Interviewer: The target is the S4 RNA-binding domain of tyrosine--tRNA ligase 1 from Pseudoalteromonas translucida: INIAELLVKSELASSKRTARELINANAIKINGEAITDEHAQLDFPLFDRFWVMQRGKKQFRLIKL

The starting design is an antibody Fv: VH: EVQLVQSGAEVKKPGSSVKVSCKASGGTFRNYRISWVRQAPGQGLEWMGGINLKDGYTHYAQKFQGRVTITADESTSTAYMELSSLRSEDTAVYYCARREKGSSSDDDDIYSWGQGTLVTVSS VL: NFMLTQPHSVSESPGKTVTISCTRSSGDIDVYYVYWYQQRPGSAPTTVIYRDDQRPSGVPDRFSGSIDSSSNSASLTISGLKTEDEADYYCQSLDDETIGYVFGGGTKLTVL

How does it sit?

Designer: I mark its heavy and light chains H: and L:, numbering each sequentially, and leave target residues unprefixed. CDR-H2 and CDR-L3 lie against the helix running from R17 to A25, while CDR-H3 meets N26 just beyond it. Light-chain aspartates pair with a basic patch formed by R55, K57 and K58. All structures and changes in binding here are predictions, not measurements.

Interviewer: What does the first step, H:R33F with H:D109F and L:D96W, do?

Designer: It ranks lower than the start. Aromatic rings replace side chains that hydrogen-bond to N24, T36 and N26 and form a salt bridge with R55. Losing those polar partners may be the cost, but the new arrangement is uncertain.

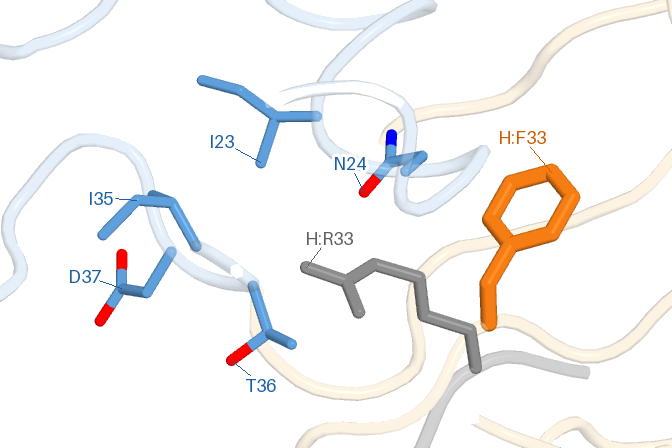
H:R33F near N24 and T36, with the old side chain gray, the new one orange and target residues blue. These views use one predicted model apiece and draw its polar contacts as dashes; a bond that most other predictions lack is treated as absent in the text.

Interviewer: How about H:K54T, H:D55G and L:D30S?

Designer: That variant is predicted to bind more weakly. The original residues form salt bridges with D37, R20, and the K57 and K58 pair, respectively. Neutral replacements cannot keep these, which is a plausible cause, though the model cannot place this binder reliably.

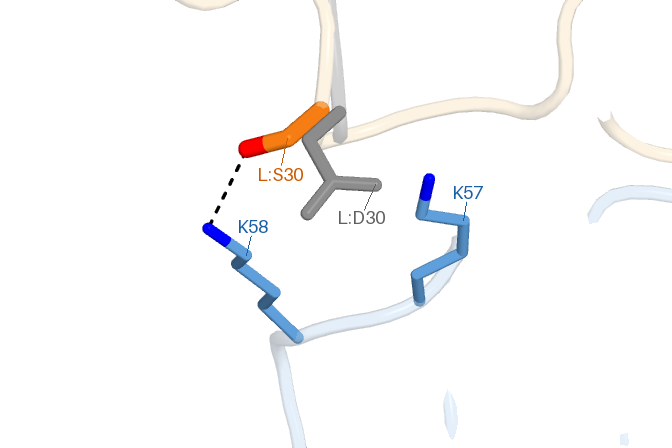
L:D30S beside K57 and K58.

Interviewer: And H:D108H, H:D109E and L:L94Y?

Designer: The result is inferior by the score. Beforehand, H:D108 only grazes the target, H:D109 hydrogen-bonds to N26, and L:L94 rests against A25. Larger side chains may crowd these sites, but there is no dependable structure to check.

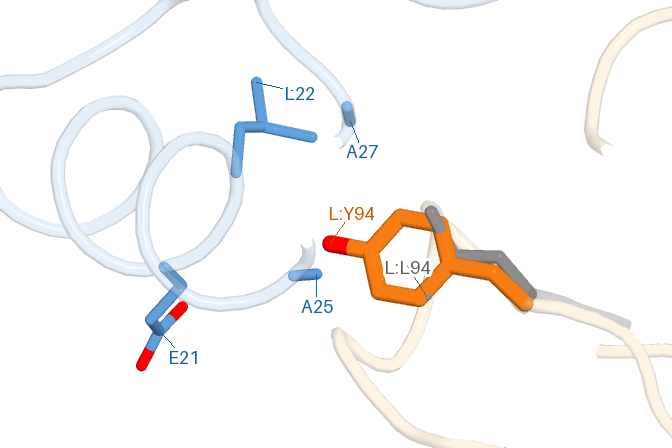
L:L94Y with L22, A25 and A27.

Interviewer: What does L:Y33W do alone?

Designer: It ranks about the same, so the start stays. In CDR-L1, tryptophan spreads across A27, K29, G56 and K57, but the tyrosine's hydrogen bond to K29 goes, as does the salt bridge from L:D96 to R55. Gains and losses may cancel.

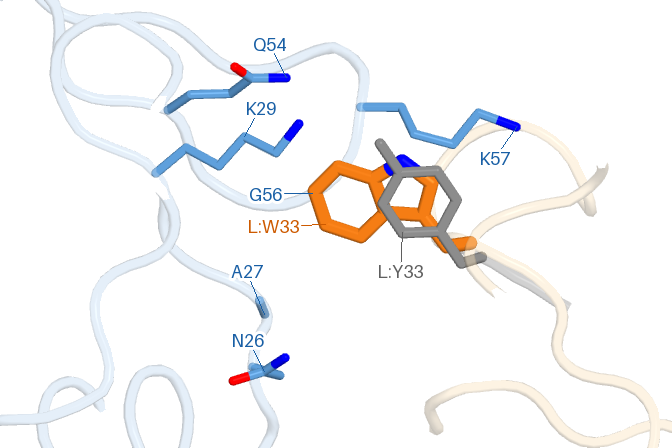
L:Y33W among A27, K29, G56 and K57.

Interviewer: What about L:T98H, in CDR-L3?

Designer: By the model, it is less likely to bind. The threonine only brushes E21, and the histidine's placement is uncertain, so the contacts do not explain the drop.

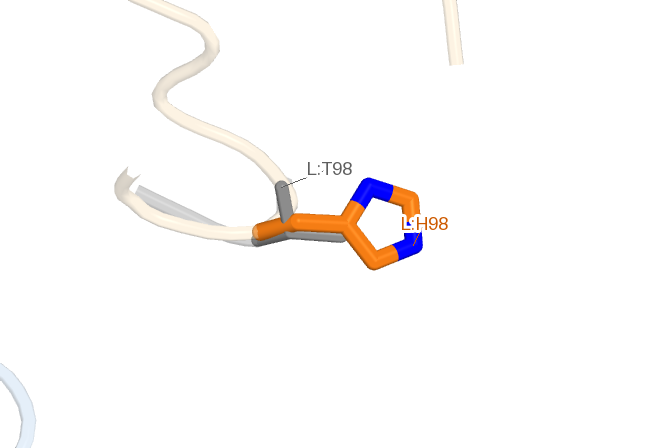
L:T98H, with no target residue near enough to draw.

Interviewer: How does H:Y57F fare in CDR-H2?

Designer: It is predicted to bind far more tightly and becomes the best design so far. Removing the hydroxyl sacrifices hydrogen bonds to R17 and E21, yet the ring lies against R17, R20 and E21. The backbones of H:T58 and L:D96 gain hydrogen bonds to R17 and R55 respectively, while H:R99 loses contact with N26. Perhaps the plain ring lets the loop settle better against the helix.

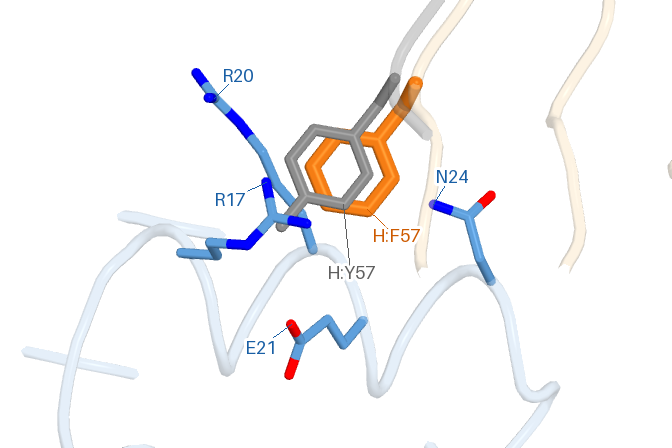
H:Y57F beside R17, R20 and E21.

Interviewer: On that background, what follows from H:D108S, L:V31D and L:Y33W?

Designer: The design ranks higher, and all three swaps carry forward. H:S108 adds a side-chain hydrogen bond to N26. L:D31 keeps the backbone bond to K57 and adds a salt bridge with K58, while L:W33 covers A27, K29, G56 and K57. Tryptophan alone makes little difference in the starting design, and here no single swap can take the credit.

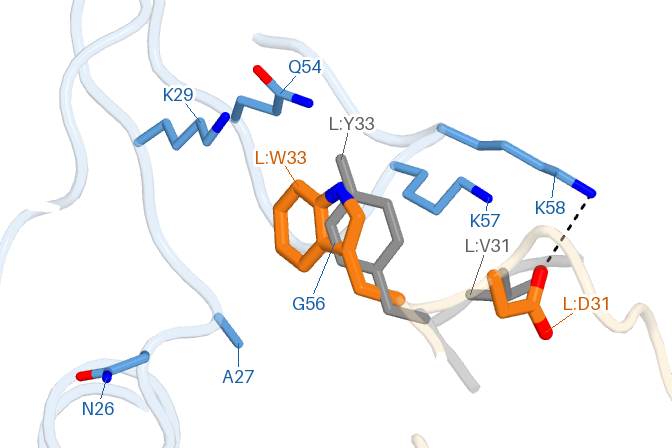
L:Y33W and L:V31D with A27, K29, K57 and K58.

Interviewer: What happens with L:I99Y?

Designer: It is predicted to bind far worse. Isoleucine fits against E21 and L22. Tyrosine touches T18 and L22 and hydrogen-bonds to R55, while L:D96 loses both its salt bridge and its backbone bond to that arginine. The new contact seems to displace more valuable ones.

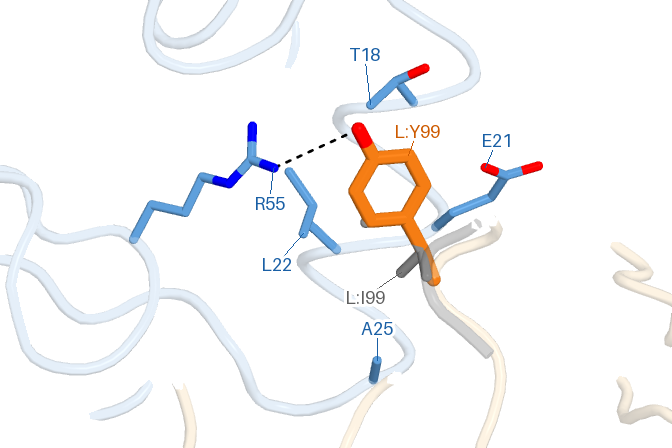
L:I99Y among T18, E21, L22 and R55.

Interviewer: And H:E100S, in CDR-H3?

Designer: This one is superior by the score and is kept. Neither residue holds a steady contact with the target, and H:R33 loses a hydrogen bond to the I23 backbone, so the contacts offer no explanation. Removing a charge from an aspartate-rich loop might help its shape.

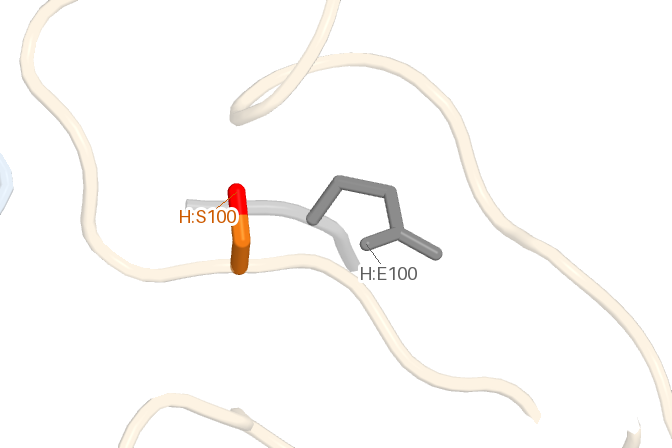
H:E100S, with no target residue within drawing range.

Interviewer: What does H:S103Q do in the same loop?

Designer: Predicted binding is essentially unchanged, and serine stays. It only skims A34, and glutamine finds no lasting partner, so little seems to be at stake.

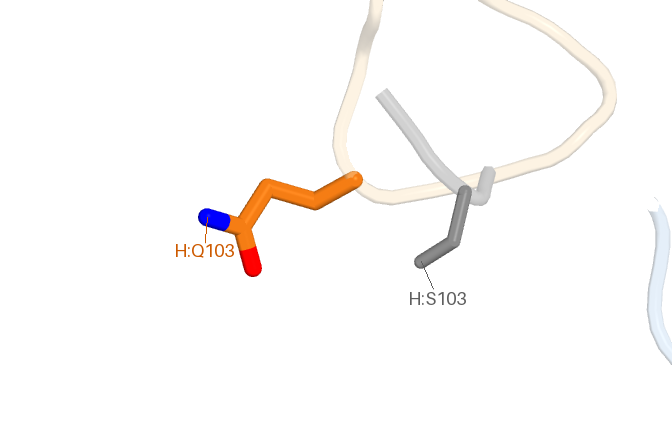
H:S103Q, with the old binder laid onto the new pose and no target residue close enough to draw.

Interviewer: The next step is H:F57Y. How does it compare?

Designer: It ranks lower than the best design so far. The hydroxyl regains its bonds to R17 and E21, but H:D55 loses its salt bridge with R20 and H:T58 its backbone bond to R17. This supports the idea that the hydroxyl bonds at its neighbours' expense.

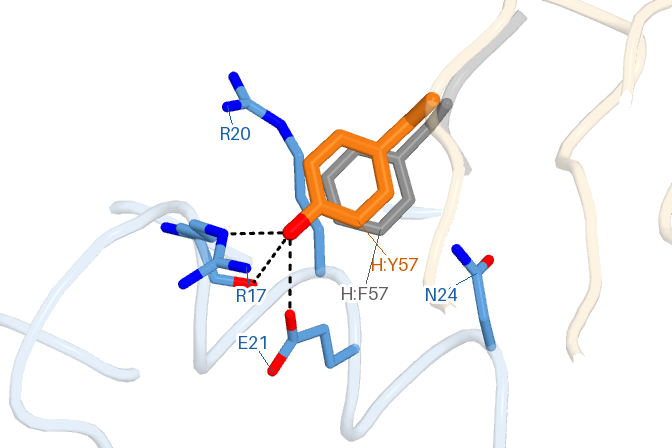
H:F57Y beside R17, R20 and E21.

Interviewer: What about H:N52D, L:D28E and L:D52L together?

Designer: They leave the design far less likely to bind, by the model. H:N52 hydrogen-bonds to N24, L:D28 pairs with K58, and L:D52 pairs with K57. The swaps add a charge, lengthen an acid and remove a charge, respectively. Any could matter, and the resulting geometry is unclear.

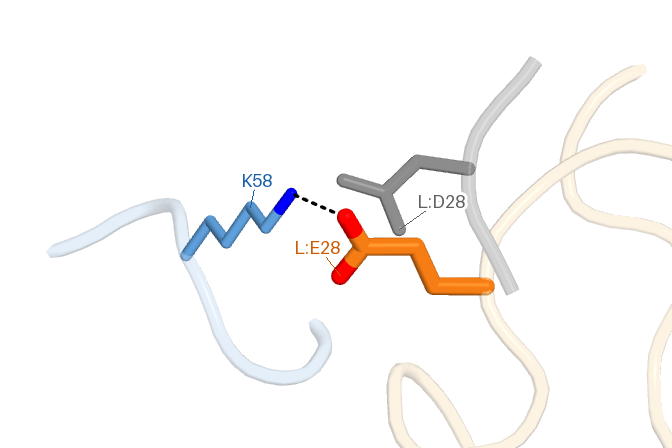
L:D28E near K58.

Interviewer: And H:F57E, H:H59W and L:Y101W?

Designer: That combination ranks far lower. It replaces the ring lying along the helix with an acid near E21, and enlarges both the histidine bonded to E21 and the tyrosine against A25. Repulsion and crowding are plausible, though no trustworthy pose shows them.

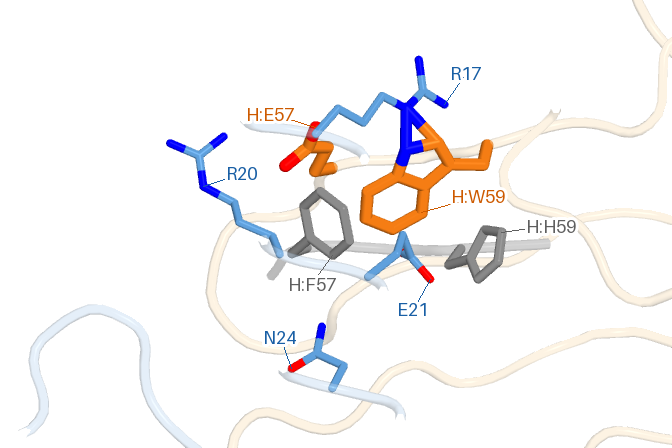
H:F57E and H:H59W with R17, R20, E21 and N24.

Interviewer: How do H:R33Y, H:H59N and L:W33Y fare?

Designer: The variant is predicted to bind worse. H:Y33 touches N24 but lacks arginine's hydrogen bonds to N26 and the N24 backbone. H:N59 touches E21 without bonding to it. L:Y33 regains a bond to K29 but covers less of the target. The cost may be shared.

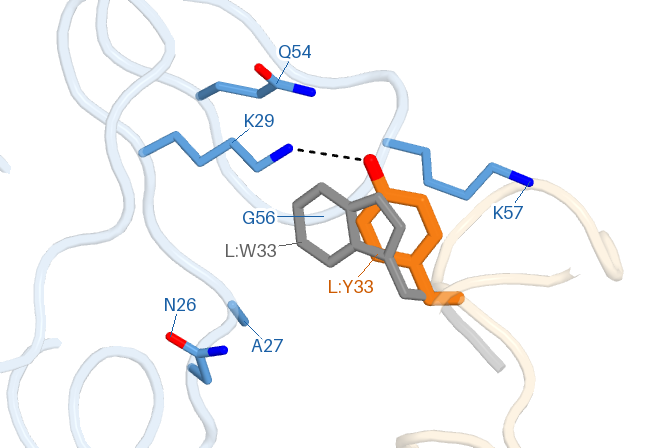
L:W33Y among A27, K29, G56 and K57.

Interviewer: What does L:Y101T change?

Designer: The ranking holds about level, and the swap is not kept. Tyrosine leans on A25, whereas the shorter threonine makes no steady contact, suggesting that this contact contributes little.

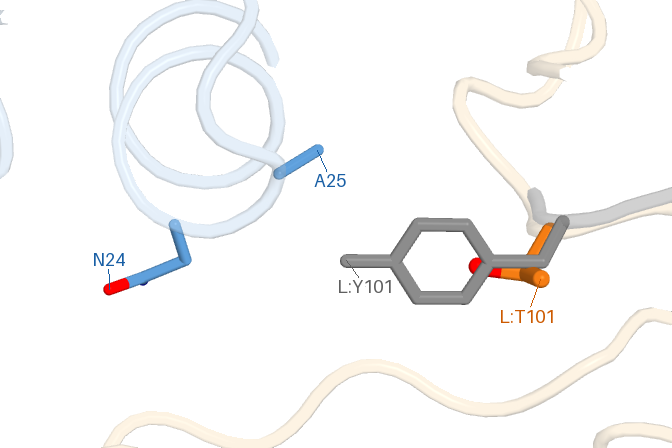
L:Y101T near N24 and A25.

Interviewer: And H:R33L by itself, in CDR-H1?

Designer: It is inferior by the score. Leucine still touches N24, but loses the contact with T36 and the hydrogen bonds to N24 and N26. The backbone bond from H:S108 to N26 also goes. This site appears to want a long hydrogen-bond donor.

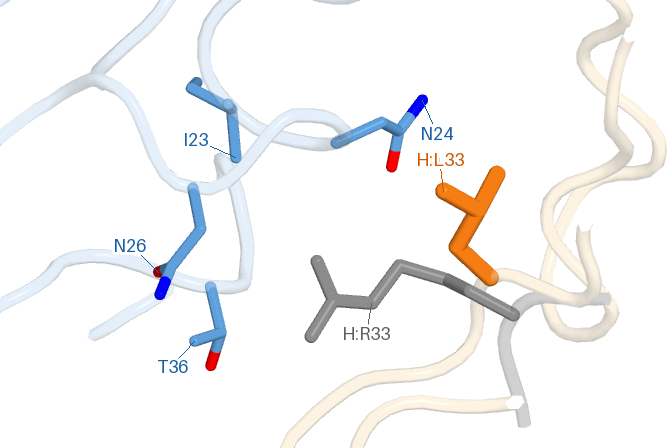
H:R33L with N24, N26 and T36.

Interviewer: What about H:K101N, in CDR-H3?

Designer: It is predicted to bind about as well, and lysine stays. The salt bridge with D37 gives way to glancing contact with T36 and D37. That bridge may be dispensable because H:K54 also pairs with D37.

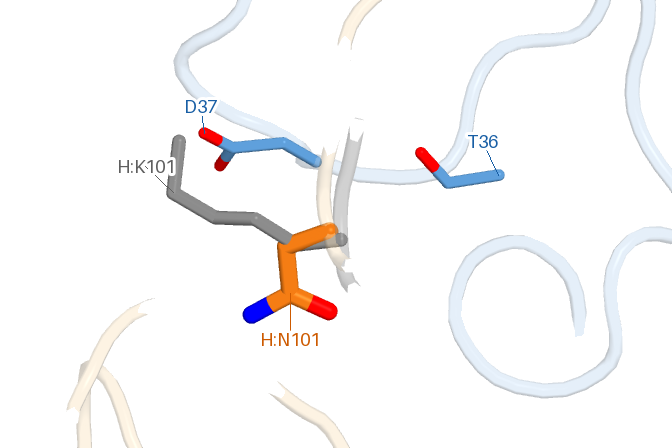
H:K101N beside T36 and D37.

Interviewer: How does H:H59N with L:D31L and L:W33Y come out?

Designer: It is predicted to bind far more weakly. H:N59 lacks the hydrogen bond to E21, L:L31 cannot pair with K58, and L:Y33 gives up A27 and G56. N26 also loses bonds from H:R33, H:S108 and L:R51. Although L:D30 picks up K58 and L:Y33 bonds to K29, these apparently cannot offset such widespread losses.

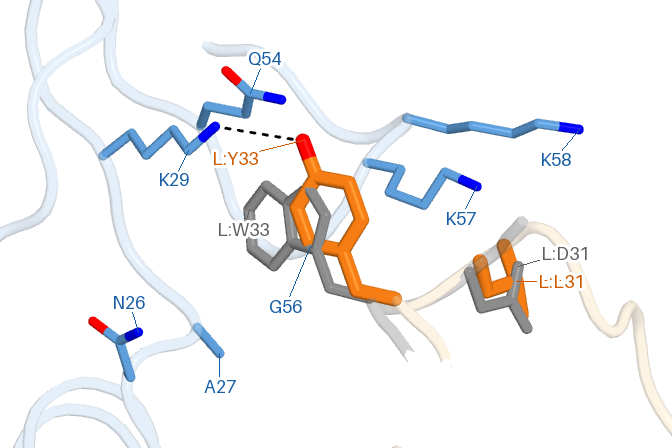
L:W33Y and L:D31L with N26, K29, K57 and K58.

Interviewer: Which design is best overall?

Designer: The one carrying H:Y57F, H:E100S, H:D108S, L:V31D and L:Y33W. It ranks far higher than the start, and its interface is confidently modelled. Its sequence is: VH: EVQLVQSGAEVKKPGSSVKVSCKASGGTFRNYRISWVRQAPGQGLEWMGGINLKDGFTHYAQKFQGRVTITADESTSTAYMELSSLRSEDTAVYYCARRSKGSSSDDSDIYSWGQGTLVTVSS VL: NFMLTQPHSVSESPGKTVTISCTRSSGDIDDYWVYWYQQRPGSAPTTVIYRDDQRPSGVPDRFSGSIDSSSNSASLTISGLKTEDEADYYCQSLDDETIGYVFGGGTKLTVL

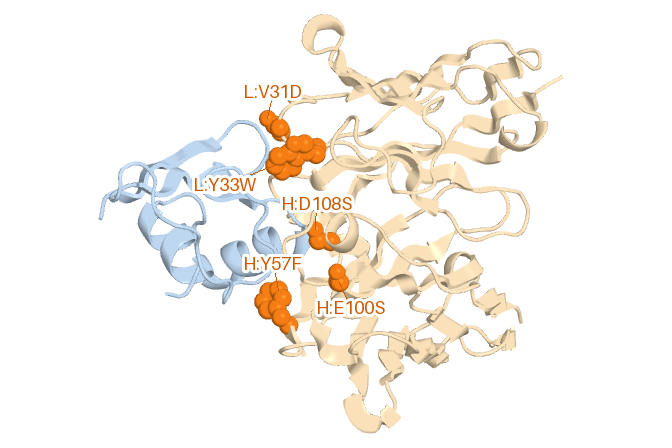
The whole final complex, with the target pale blue, the binder pale orange and side chains that differ from the start as orange spheres.

Interviewer: So what does this target want from a binder?

Designer: Along the helix, the predictions favor nonpolar side chains of the right size: H:F57 against R17, R20 and E21, and L:I99 against E21 and L22. Around N24 and N26 they favor hydrogen bonding, most clearly from H:R33. Serine is also preferred to glutamate at H:100, without any steady contact.

Grouped swaps give less direct support to polar H:N52, H:H59, H:S108 and H:D109, and to broad L:W33 with light-chain aspartates facing R55, K57 and K58. H:S103, H:K101 and L:Y101 each tolerate the single swap tried.

By these predictions, avoid tyrosine at H:57 or L:99, hydrophobic replacements for H:R33, histidine at L:98, and stripping acids from opposite the basic patch. Judge any added hydrogen bond by what its neighbours lose.